The target is a tetratricopeptide repeat protein from Aeromonas, possibly just one domain of it.

Target sequence: MPGRVILGGLLACLVSGALAQETVRPVPWLLEQVRIGEARGREDLVSNSLYSLSLVEPDHPELLAAQARQALRQGKTREAGALLARLGKQDPDSALYRQGMANLALNEPARRQQLQ

The binder is a nanobody, numbered sequentially along its chain.

Starting sequence: QVQLQESGGGLVQPGGSLRLSCAASGSLSSNFIMGWYRQTPGNQRELVATINNFGITYYADSLKGRFTISRENAENTVYLQMNSLKPEDTAIYYCKYVQFGGTGGYTDYWGQGTQVTVSS

Predicted complex (target, then binder):
């Protein structure tokens, strides 16, 4: 004798929040948010996404490269260098590492080396 | 400044459930991460779960399936639903709020903690 009402519609509403959480694959989605943030100049989105990614995969090569890019945009050349050193230790032949080191050279006082 | 108010801790039997709440107030931003950490005497705080303003969640590996972090439609309150509680879940649970600025810097804010005790 339960009311006809209780059985159907209420159940569908109860699952939506939990399912949204489980349908997201964090690492690929977070990397895409980093790409979007960088393309749109949204450093807040970049930082949130990098922070979240560091909780999931702290040594991911795309994370280290993106952290270095962010550090260089902020003028933090020593921090960028340390991040790229970690990336190079993983794979010194990777395009991420080589591109990062080239960008670092453009942002460091490489001018002193050129004056030699 | 950001202030955090935790609630919902208490004494519960093994196998029981608790729901912790953390309400954030003050100079909030729309770009944040909130989460729960726990600490036992003599140990460092350990991460339990986080959720960001996009709804992306993370859980410590040992807690998957028993704990669920969520936030209300208002972005200022998060919850930790703790099910199937075990004595080893006994700890002080701290809320953390990470606020991101427009230049990409961030600041951590901590609550005062709420005690969770799981025992017969």
């Amino acid at each position: 004798m339960p009311g006809r009402v209780i059985l159907g519609g209420l159940l569908a509403c109860l699952v939506s929040g939990a399912l949204a959480q489980e349908t997201v694959r964090p690492v690929p989605w977070l990397l895409e948010q980093v790409r979007i943030g960088e393309a749109r100049g949204r450093e807040d989105l970049v930082s949130n996404s990098l922070y979240s990614l560091s909780l999931v995969e702290p040594d991911h090569p795309e994370l280290l490269a993106a952290q270095a890019r962010q550090a260089l945009r902020q003028g933090k050349t020593r921090e960028a260098g340390a991040l790229l050193a970690r990336l190079g230790k993983q794979d010194p032949d990777s395009a991420l590492y080589r591109q990062g080191m080239a960008n670092l050279a453009l942002n460091e006082p490489a001018r002193r080396q050129q004056l030699q | 400044q950001v202030q955090l108010q935790e609630s919902g801790g208490g004494l519960v039997q093994p196998g029981g459930s608790l729901r912790l709440s953390c309400a954030a107030s003050g100079s909030l931003s729309s770009n944040f991460i909130m989460g729960w950490y726990r600490q036992t005497p003599g140990n460092q705080r350990e991460l339990v779960a986080t959720i960001n303003n996009f709804g992306i969640t993370y859980y410590a590996d040992s807690l998957k399936g028993r704990f669920t972090i969520s936030r209300e439609n208002a972005e200022n309150t998060v919850y930790l639903q703790m099910n199937s509680l075990k004595p080893e879940d006994t700890a002080i649970y701290y809320c953390k709020y990470v606020q991101f600025g427009g230049t990409g810097g961030y600041t951590d804010y901590w609550g005062q903690g709420t005690q969770v005790t799981v025992s017969s």

The target's site is mostly helical, with nonpolar Trp29, Leu45, Tyr51, Leu55 and Val56 alongside polar Ser47, Asn48 and Gln74 and acidic Glu43 and Asp44. All three of the binder's CDR loops reach it. Every structure and binding outcome here is computed rather than measured. Substitutions are always in the binder, and each mutant is made from, and compared with, the best design so far.

## Mutant 1: positions 33 and 102

If the budget covers only improved binding, does Ile33Val with Gly102Asp qualify? It doesn't; predicted binding is about flat, and neither is kept. Shortening CDR1 residue 33 preserves its contact with the target's Tyr51 but gives up Asn48. In CDR3, aspartate, like glycine, only grazes the target's Glu43 and Asp44, whose negative charge offers it no attraction.

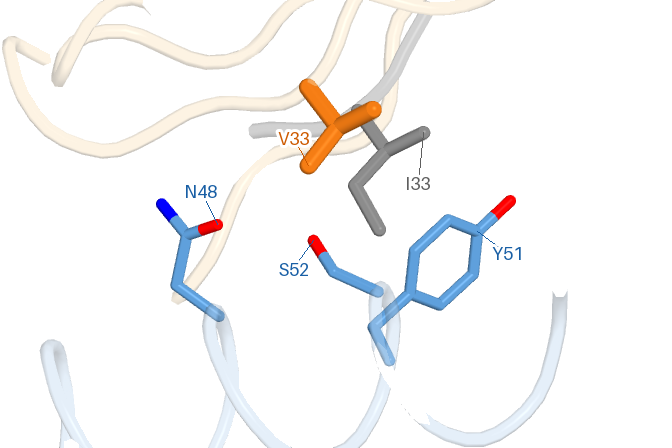
Ile33Val, with the old side chain in gray, the new in orange, and the target's Asn48, Tyr51 and Ser52 in blue. These views use one predicted model apiece and draw its polar contacts as dashes; the discussion ignores those that don't recur across predictions.

## Mutant 2: positions 33 and 59

Is the interaction likely to be reinforced by Ile33Val with Tyr59Met? Yes, it is predicted to strengthen, and both carry forward. Val33 again keeps only the target's Tyr51, while CDR2 residue 59 has no lasting target contact before or after. The binder shifts position, but the contacts don't explain the gain.

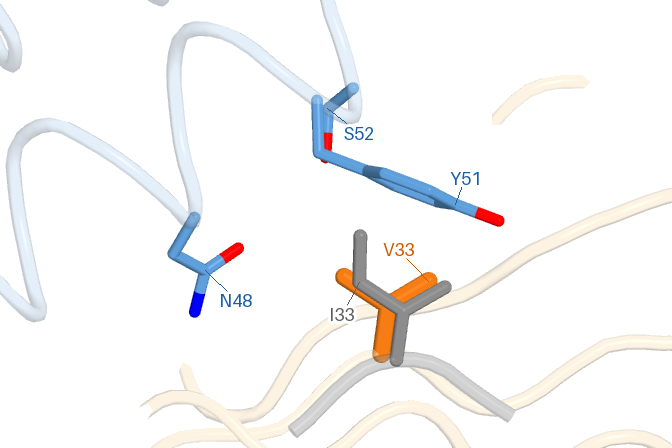
Ile33Val beside the target's Asn48, Tyr51 and Ser52.

## Mutant 3: positions 52 and 100

Do Asn52Tyr and Phe100Thr reduce affinity? Yes, predicted affinity falls sharply, and both are dropped. CDR3's Phe100 lies across the target's Asp44, Ser47, Asn48 and Tyr51, while CDR2's Asn52 brushes Asn48 and Ser52. The mutant has no reliable placement. Tyrosine may crowd the interface, or threonine may offer too little nonpolar surface.

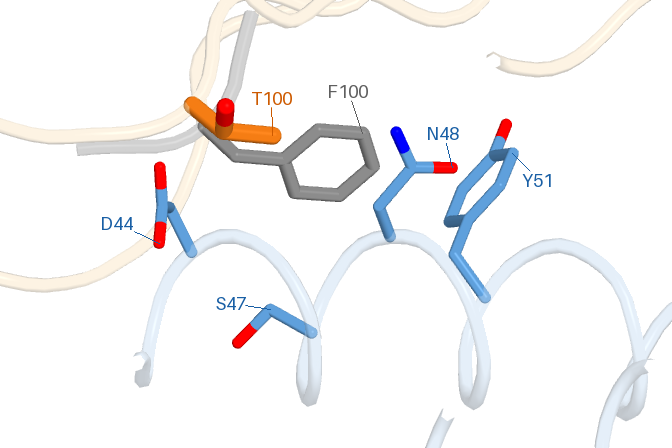
Phe100Thr, overlaid on the earlier pose, with the target's Asp44, Ser47, Asn48 and Tyr51.

## Mutant 4: positions 31 and 100

Would Asn31Gly with Phe100Leu earn a place on that budget? No; predicted binding drops steeply, so neither stays. CDR1's Asn31 hydrogen-bonds to the target's Asp44 and Asn48, and glycine has no side chain to do so. Leucine also replaces the ring against the target's Tyr51. With no trustworthy model of the complex, either could be responsible.

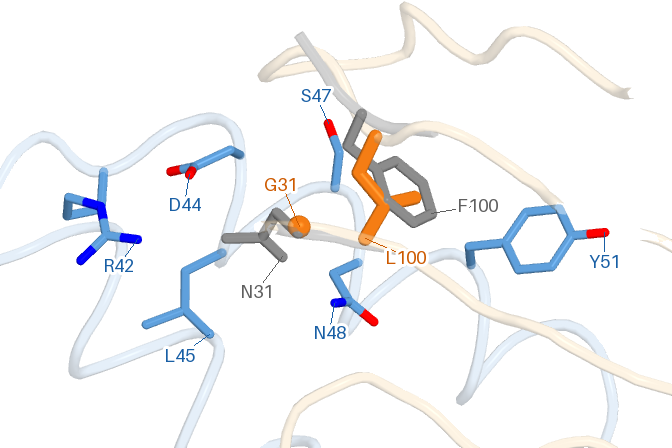
Phe100Leu and Asn31Gly, overlaid on the earlier pose, near the target's Asp44, Asn48 and Tyr51.

## Mutant 5: positions 100 and 104

Are Phe100Tyr and Gly104Tyr likely to reinforce the interaction? No, they are predicted to undermine it badly and are set aside. One adds a hydroxyl to a closely fitted ring; the other enlarges a CDR3 glycine whose backbone bonds to the target's Ser47. Crowding is plausible, though the mutant's placement is too uncertain to tell.

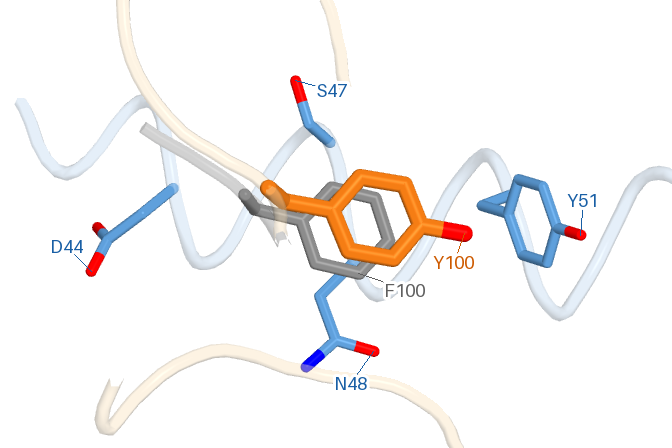
Phe100Tyr, overlaid on the earlier pose, with the target's Ser47, Asn48 and Tyr51.

## Mutant 6: positions 100 and 102

Does Phe100Val with Gly102Leu lower affinity? No, modelled affinity increases, and both are kept. Val100 covers less than phenylalanine but retains the target's Ser47 and Tyr51. Where glycine hardly reaches the target, Leu102 rests against Asp44 and makes backbone hydrogen bonds to Ser47 and Gln70. Moving bulk along CDR3 may seat the loop better, outweighing a lost bond from the binder's Lys96 to the target's Tyr51.

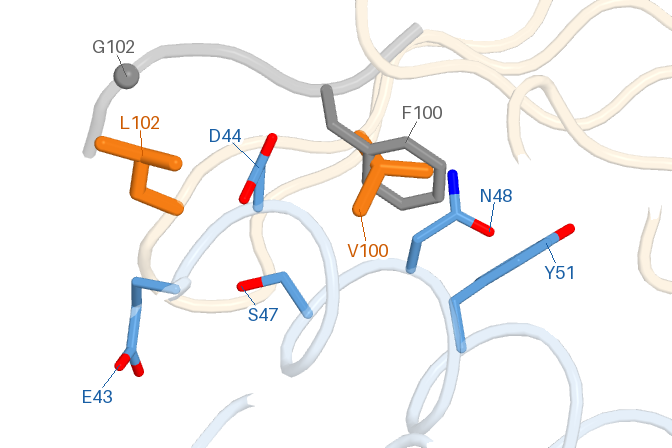
Phe100Val and Gly102Leu, with the old binder overlaid on the new pose, near the target's Asp44, Ser47 and Tyr51.

## Mutant 7: positions 58 and 103

With funds only for better binders, does Tyr58Val with Thr103Ser qualify? It does; predicted binding goes up, and both carry forward. CDR2's Tyr58 leans on the target's Val56, and CDR3's Thr103 on Gln74. Their smaller replacements make only glancing contact there and nearby. Less bulk might let the loops settle, but the contacts give no clear reason.

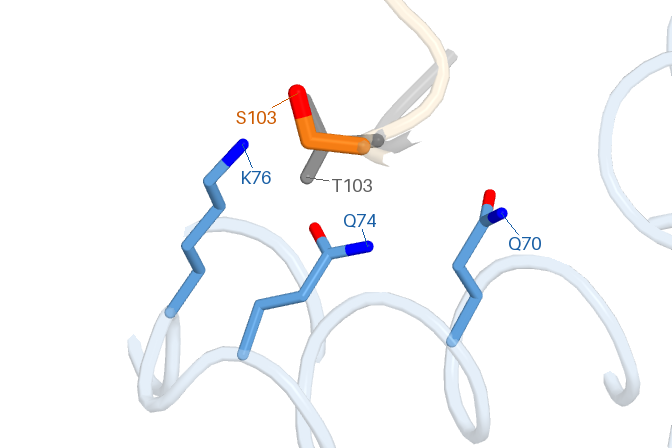
Thr103Ser near the target's Gln70, Gln74 and Lys76.

## Mutant 8: positions 31 and 56

Should Asn31Gln with Ile56Thr strengthen the interaction? No, the prediction is far weaker, and neither is kept. Asn31 bonds to the target's Asp44 backbone and Asn48, while CDR2's Ile56 nestles against Trp29, Leu30 and Gln33. The mutant docks differently, with neither replacement in stable contact. Glutamine may be too long for those bonds, and threonine too polar for that largely greasy patch.

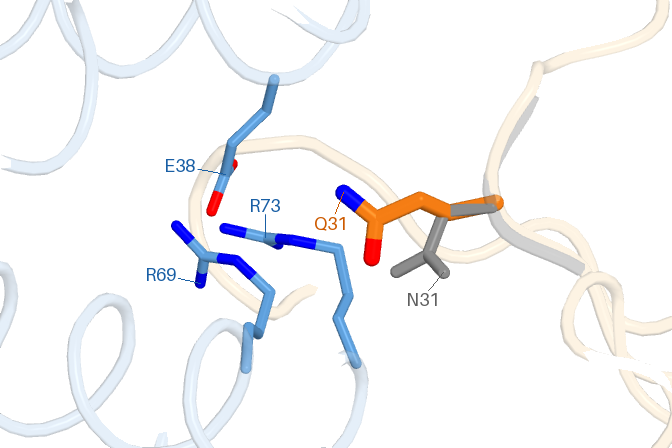
Asn31Gln, with the old binder overlaid on the new pose, and the target's Glu38, Arg69 and Arg73.

## Mutant 9: positions 52 and 104

Do Asn52Ser and Gly104Tyr reduce affinity? No, predicted affinity holds about steady, so the best design so far stands. Serine preserves the hydrogen bond to the target's Asn48. Tyr104 reaches the target's Glu79, where glycine only skims Ser47 and Gln70. New CDR2 contacts with the target's Leu55 and Val56 may offset lost CDR3 backbone bonds to Ser47. Tyr104, also present in mutant 5, is tolerated in this setting.

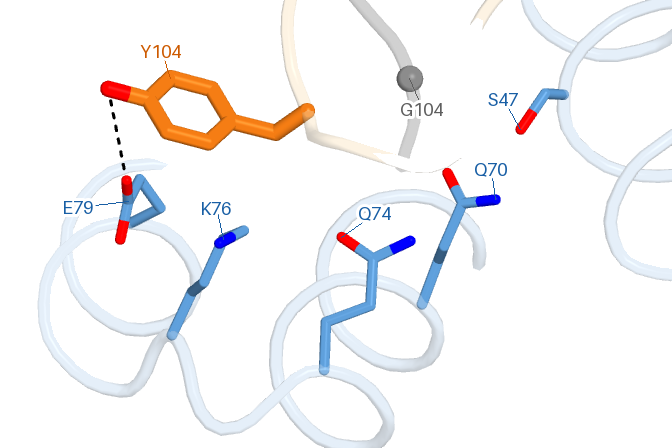
Gly104Tyr with the target's Ser47, Gln70 and Glu79.

## Mutant 10: positions 100 and 106

Does Val100Ile with Tyr106Asp merit the spending? It doesn't; computed binding is roughly level, and neither is adopted. Isoleucine extends residue 100's contact from the target's Ser47 to Asn48 and Tyr51, while aspartate largely gives up the hold that CDR3's Tyr106 has on Tyr51. The binder's Thr50 gains the target's Leu55, and its Gly101 loses a bond to Ser47. Gains and losses may cancel.

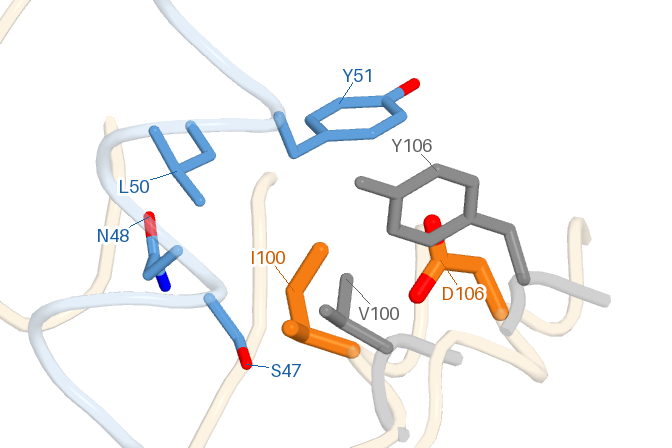
Val100Ile and Tyr106Asp beside the target's Ser47, Asn48 and Tyr51.

## Mutant 11: positions 53 and 102

Is the interaction likely to be reinforced by Asn53Asp with Leu102Ile? No, it is predicted to weaken greatly, and both are discarded. Leu102 fits against the target's Glu43 and Asp44, its backbone bonding to Ser47, Gln70 and Gln74. Isoleucine loses those bonds and scarcely makes contact, perhaps because it branches closer to the backbone. CDR2's Asp53 keeps the bond to the target's Asn48 but brings negative charge toward an acidic site, which may also hurt.

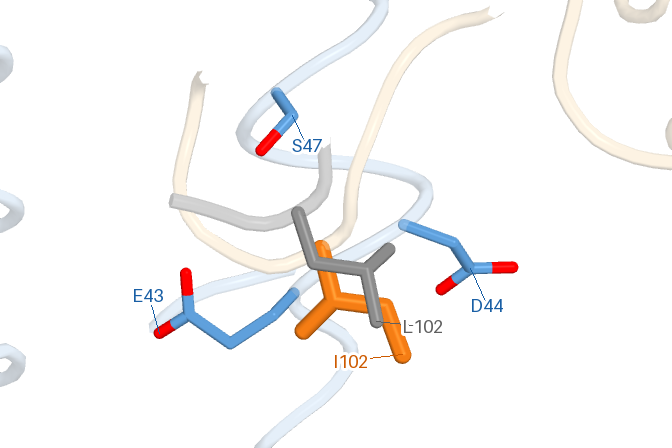
Leu102Ile with the target's Glu43, Asp44 and Ser47.

## Mutant 12: positions 54 and 106

Do Phe54Tyr and Tyr106Thr cost affinity? No, predicted affinity rises, and both are kept. CDR2's Tyr54 retains the target's Leu45 and Asn48 while releasing Asp44, and Thr106 still meets Tyr51 without needing a ring. The binder's Thr50 and Val58 gain contact with the target's Leu55 and Val56. That nonpolar packing may help, though it also appears in mutants 9 and 11, which bring no gain.

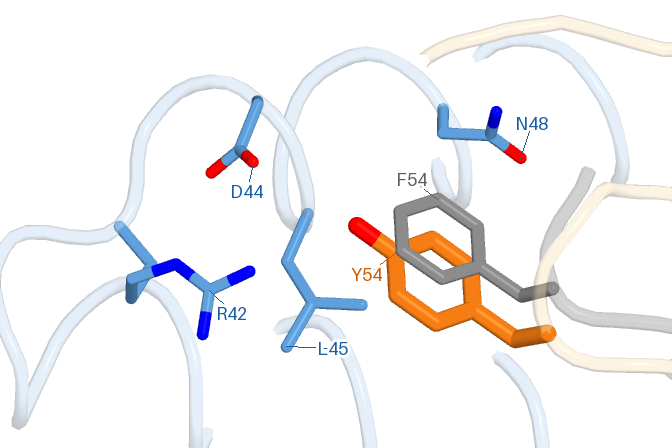
Phe54Tyr near the target's Asp44, Leu45 and Asn48.

## Mutant 13: positions 33 and 102

On a budget reserved for gains, does Val33Ser with Leu102Phe qualify? It doesn't; predicted binding goes down, and neither stays. Serine still touches the target's Tyr51 but offers its ring less nonpolar surface. Phe102 keeps the target's Glu43 and the backbone bond to Ser47, yet loses Asp44. These poorer fits, and the loss of the binder's Val58 contact with the target's Val56, may outweigh new contacts around Leu45 and Asn48.

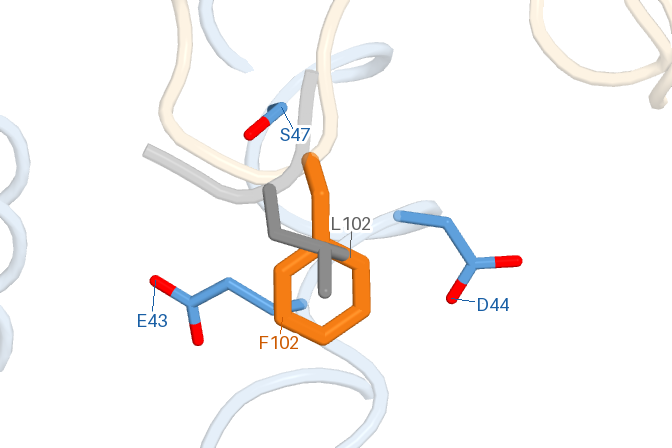
Leu102Phe beside the target's Glu43, Asp44 and Ser47.

## Mutant 14: positions 32 and 98

Are Phe32Ile and Val98Leu likely to reinforce the interaction? No, they are predicted to undermine it severely and are dropped. CDR1's Phe32 bonds to the target's Asn48 through its backbone, so its ring may serve to shape the loop. CDR3's Val98 sits against the target's Tyr51, where leucine may not fit. No dependable pose emerges to test either idea.

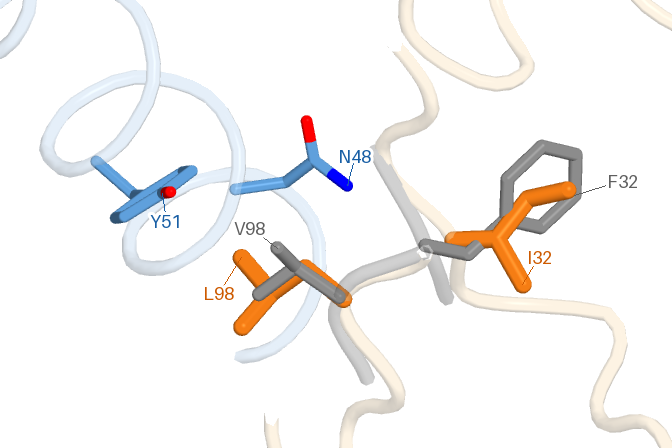
Phe32Ile and Val98Leu, overlaid on the earlier pose, with the target's Asn48 and Tyr51.

## Mutant 15: positions 98 and 103

Does Val98Trp with Ser103Thr reduce affinity? Yes, predicted affinity drops sharply, and neither is kept. Val98 meets the target's Tyr51 and Ser103's backbone bonds to Gln74, but the mutant cannot be placed with confidence. Earlier designs accommodate Thr103, so suspicion falls on the bulky tryptophan.

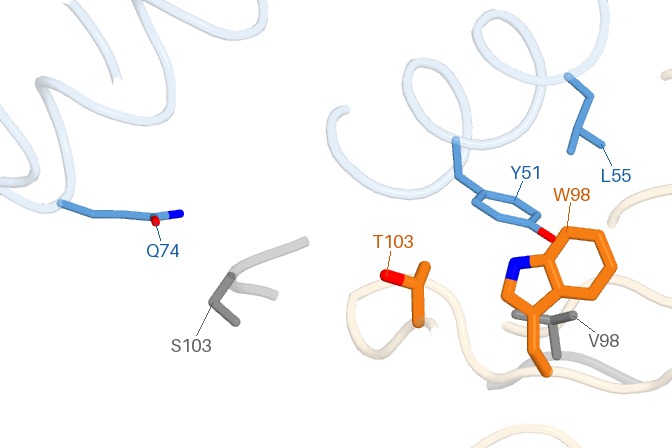
Val98Trp and Ser103Thr, overlaid on the earlier pose, with the target's Tyr51, Leu55 and Gln74.

## Mutant 16: positions 32 and 58

Would Phe32Asn with Val58Ser justify the expense? No; predicted binding falls a long way, and both are discarded. The binder shifts, and residue 32 loses its backbone bond to the target's Asn48. Serine gives up valine's contacts with the target's Ser52 and Val56, merely brushing Leu55. Two nonpolar side chains turn polar, which may loosen both loops despite new hydrogen bonds elsewhere.

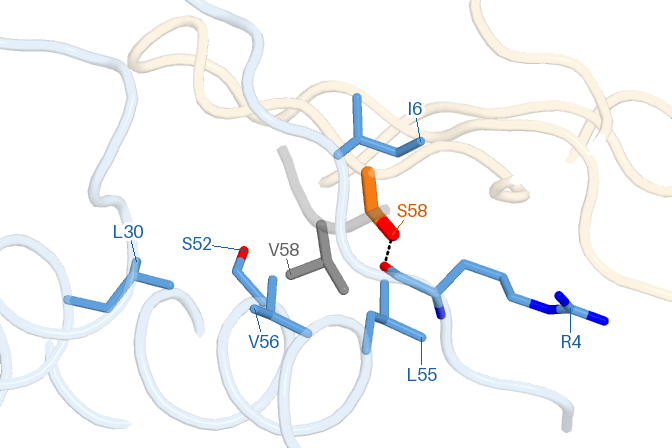
Val58Ser near the target's Ser52, Leu55 and Val56.

## What this target wants

Mutant 12 is the best design overall, predicted to bind far better than the start, with a confidently modelled interface. It carries Ile33Val, Phe54Tyr, Tyr58Val, Tyr59Met, Phe100Val, Gly102Leu, Thr103Ser and Tyr106Thr.

Final sequence: QVQLQESGGGLVQPGGSLRLSCAASGSLSSNFVMGWYRQTPGNQRELVATINNYGITVMADSLKGRFTISRENAENTVYLQMNSLKPEDTAIYYCKYVQVGLSGGTTDYWGQGTQVTVSS

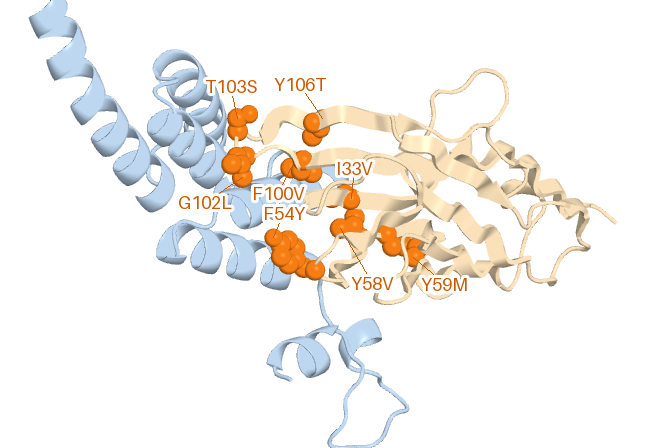
The final complex, with the target pale blue, the binder pale orange, and side chains that differ from the start as orange spheres.

Because substitutions come in pairs, preferences at single positions are inferences. The predictions favor short, neutral hydrogen-bonding side chains around the target's Asn48: the binder's Asn31, which also holds Asp44, Asn53, and Asn or Ser at 52. The binder's Phe32 adds a backbone bond, and an aromatic ring at 54 covers the target's Leu45.

Around the target's Tyr51, they favor compact side chains: the binder's Val33, Val98, Val or Ile at 100, and Thr106. Nonpolar Ile56 and Val58 in the binder suit the target's Trp29, Leu30 and Val56. Leucine is favored at binder position 102, against the target's Glu43 and Asp44, with the surrounding CDR3 backbone bonding to Ser47 and Gln74.

The predictions argue against replacing the binder's Asn31 or Phe32, enlarging Val98, putting tyrosine at 52, or making 33, 56, 58 or 100 polar. No mutant that adds an aspartate improves predicted binding to this already acidic site.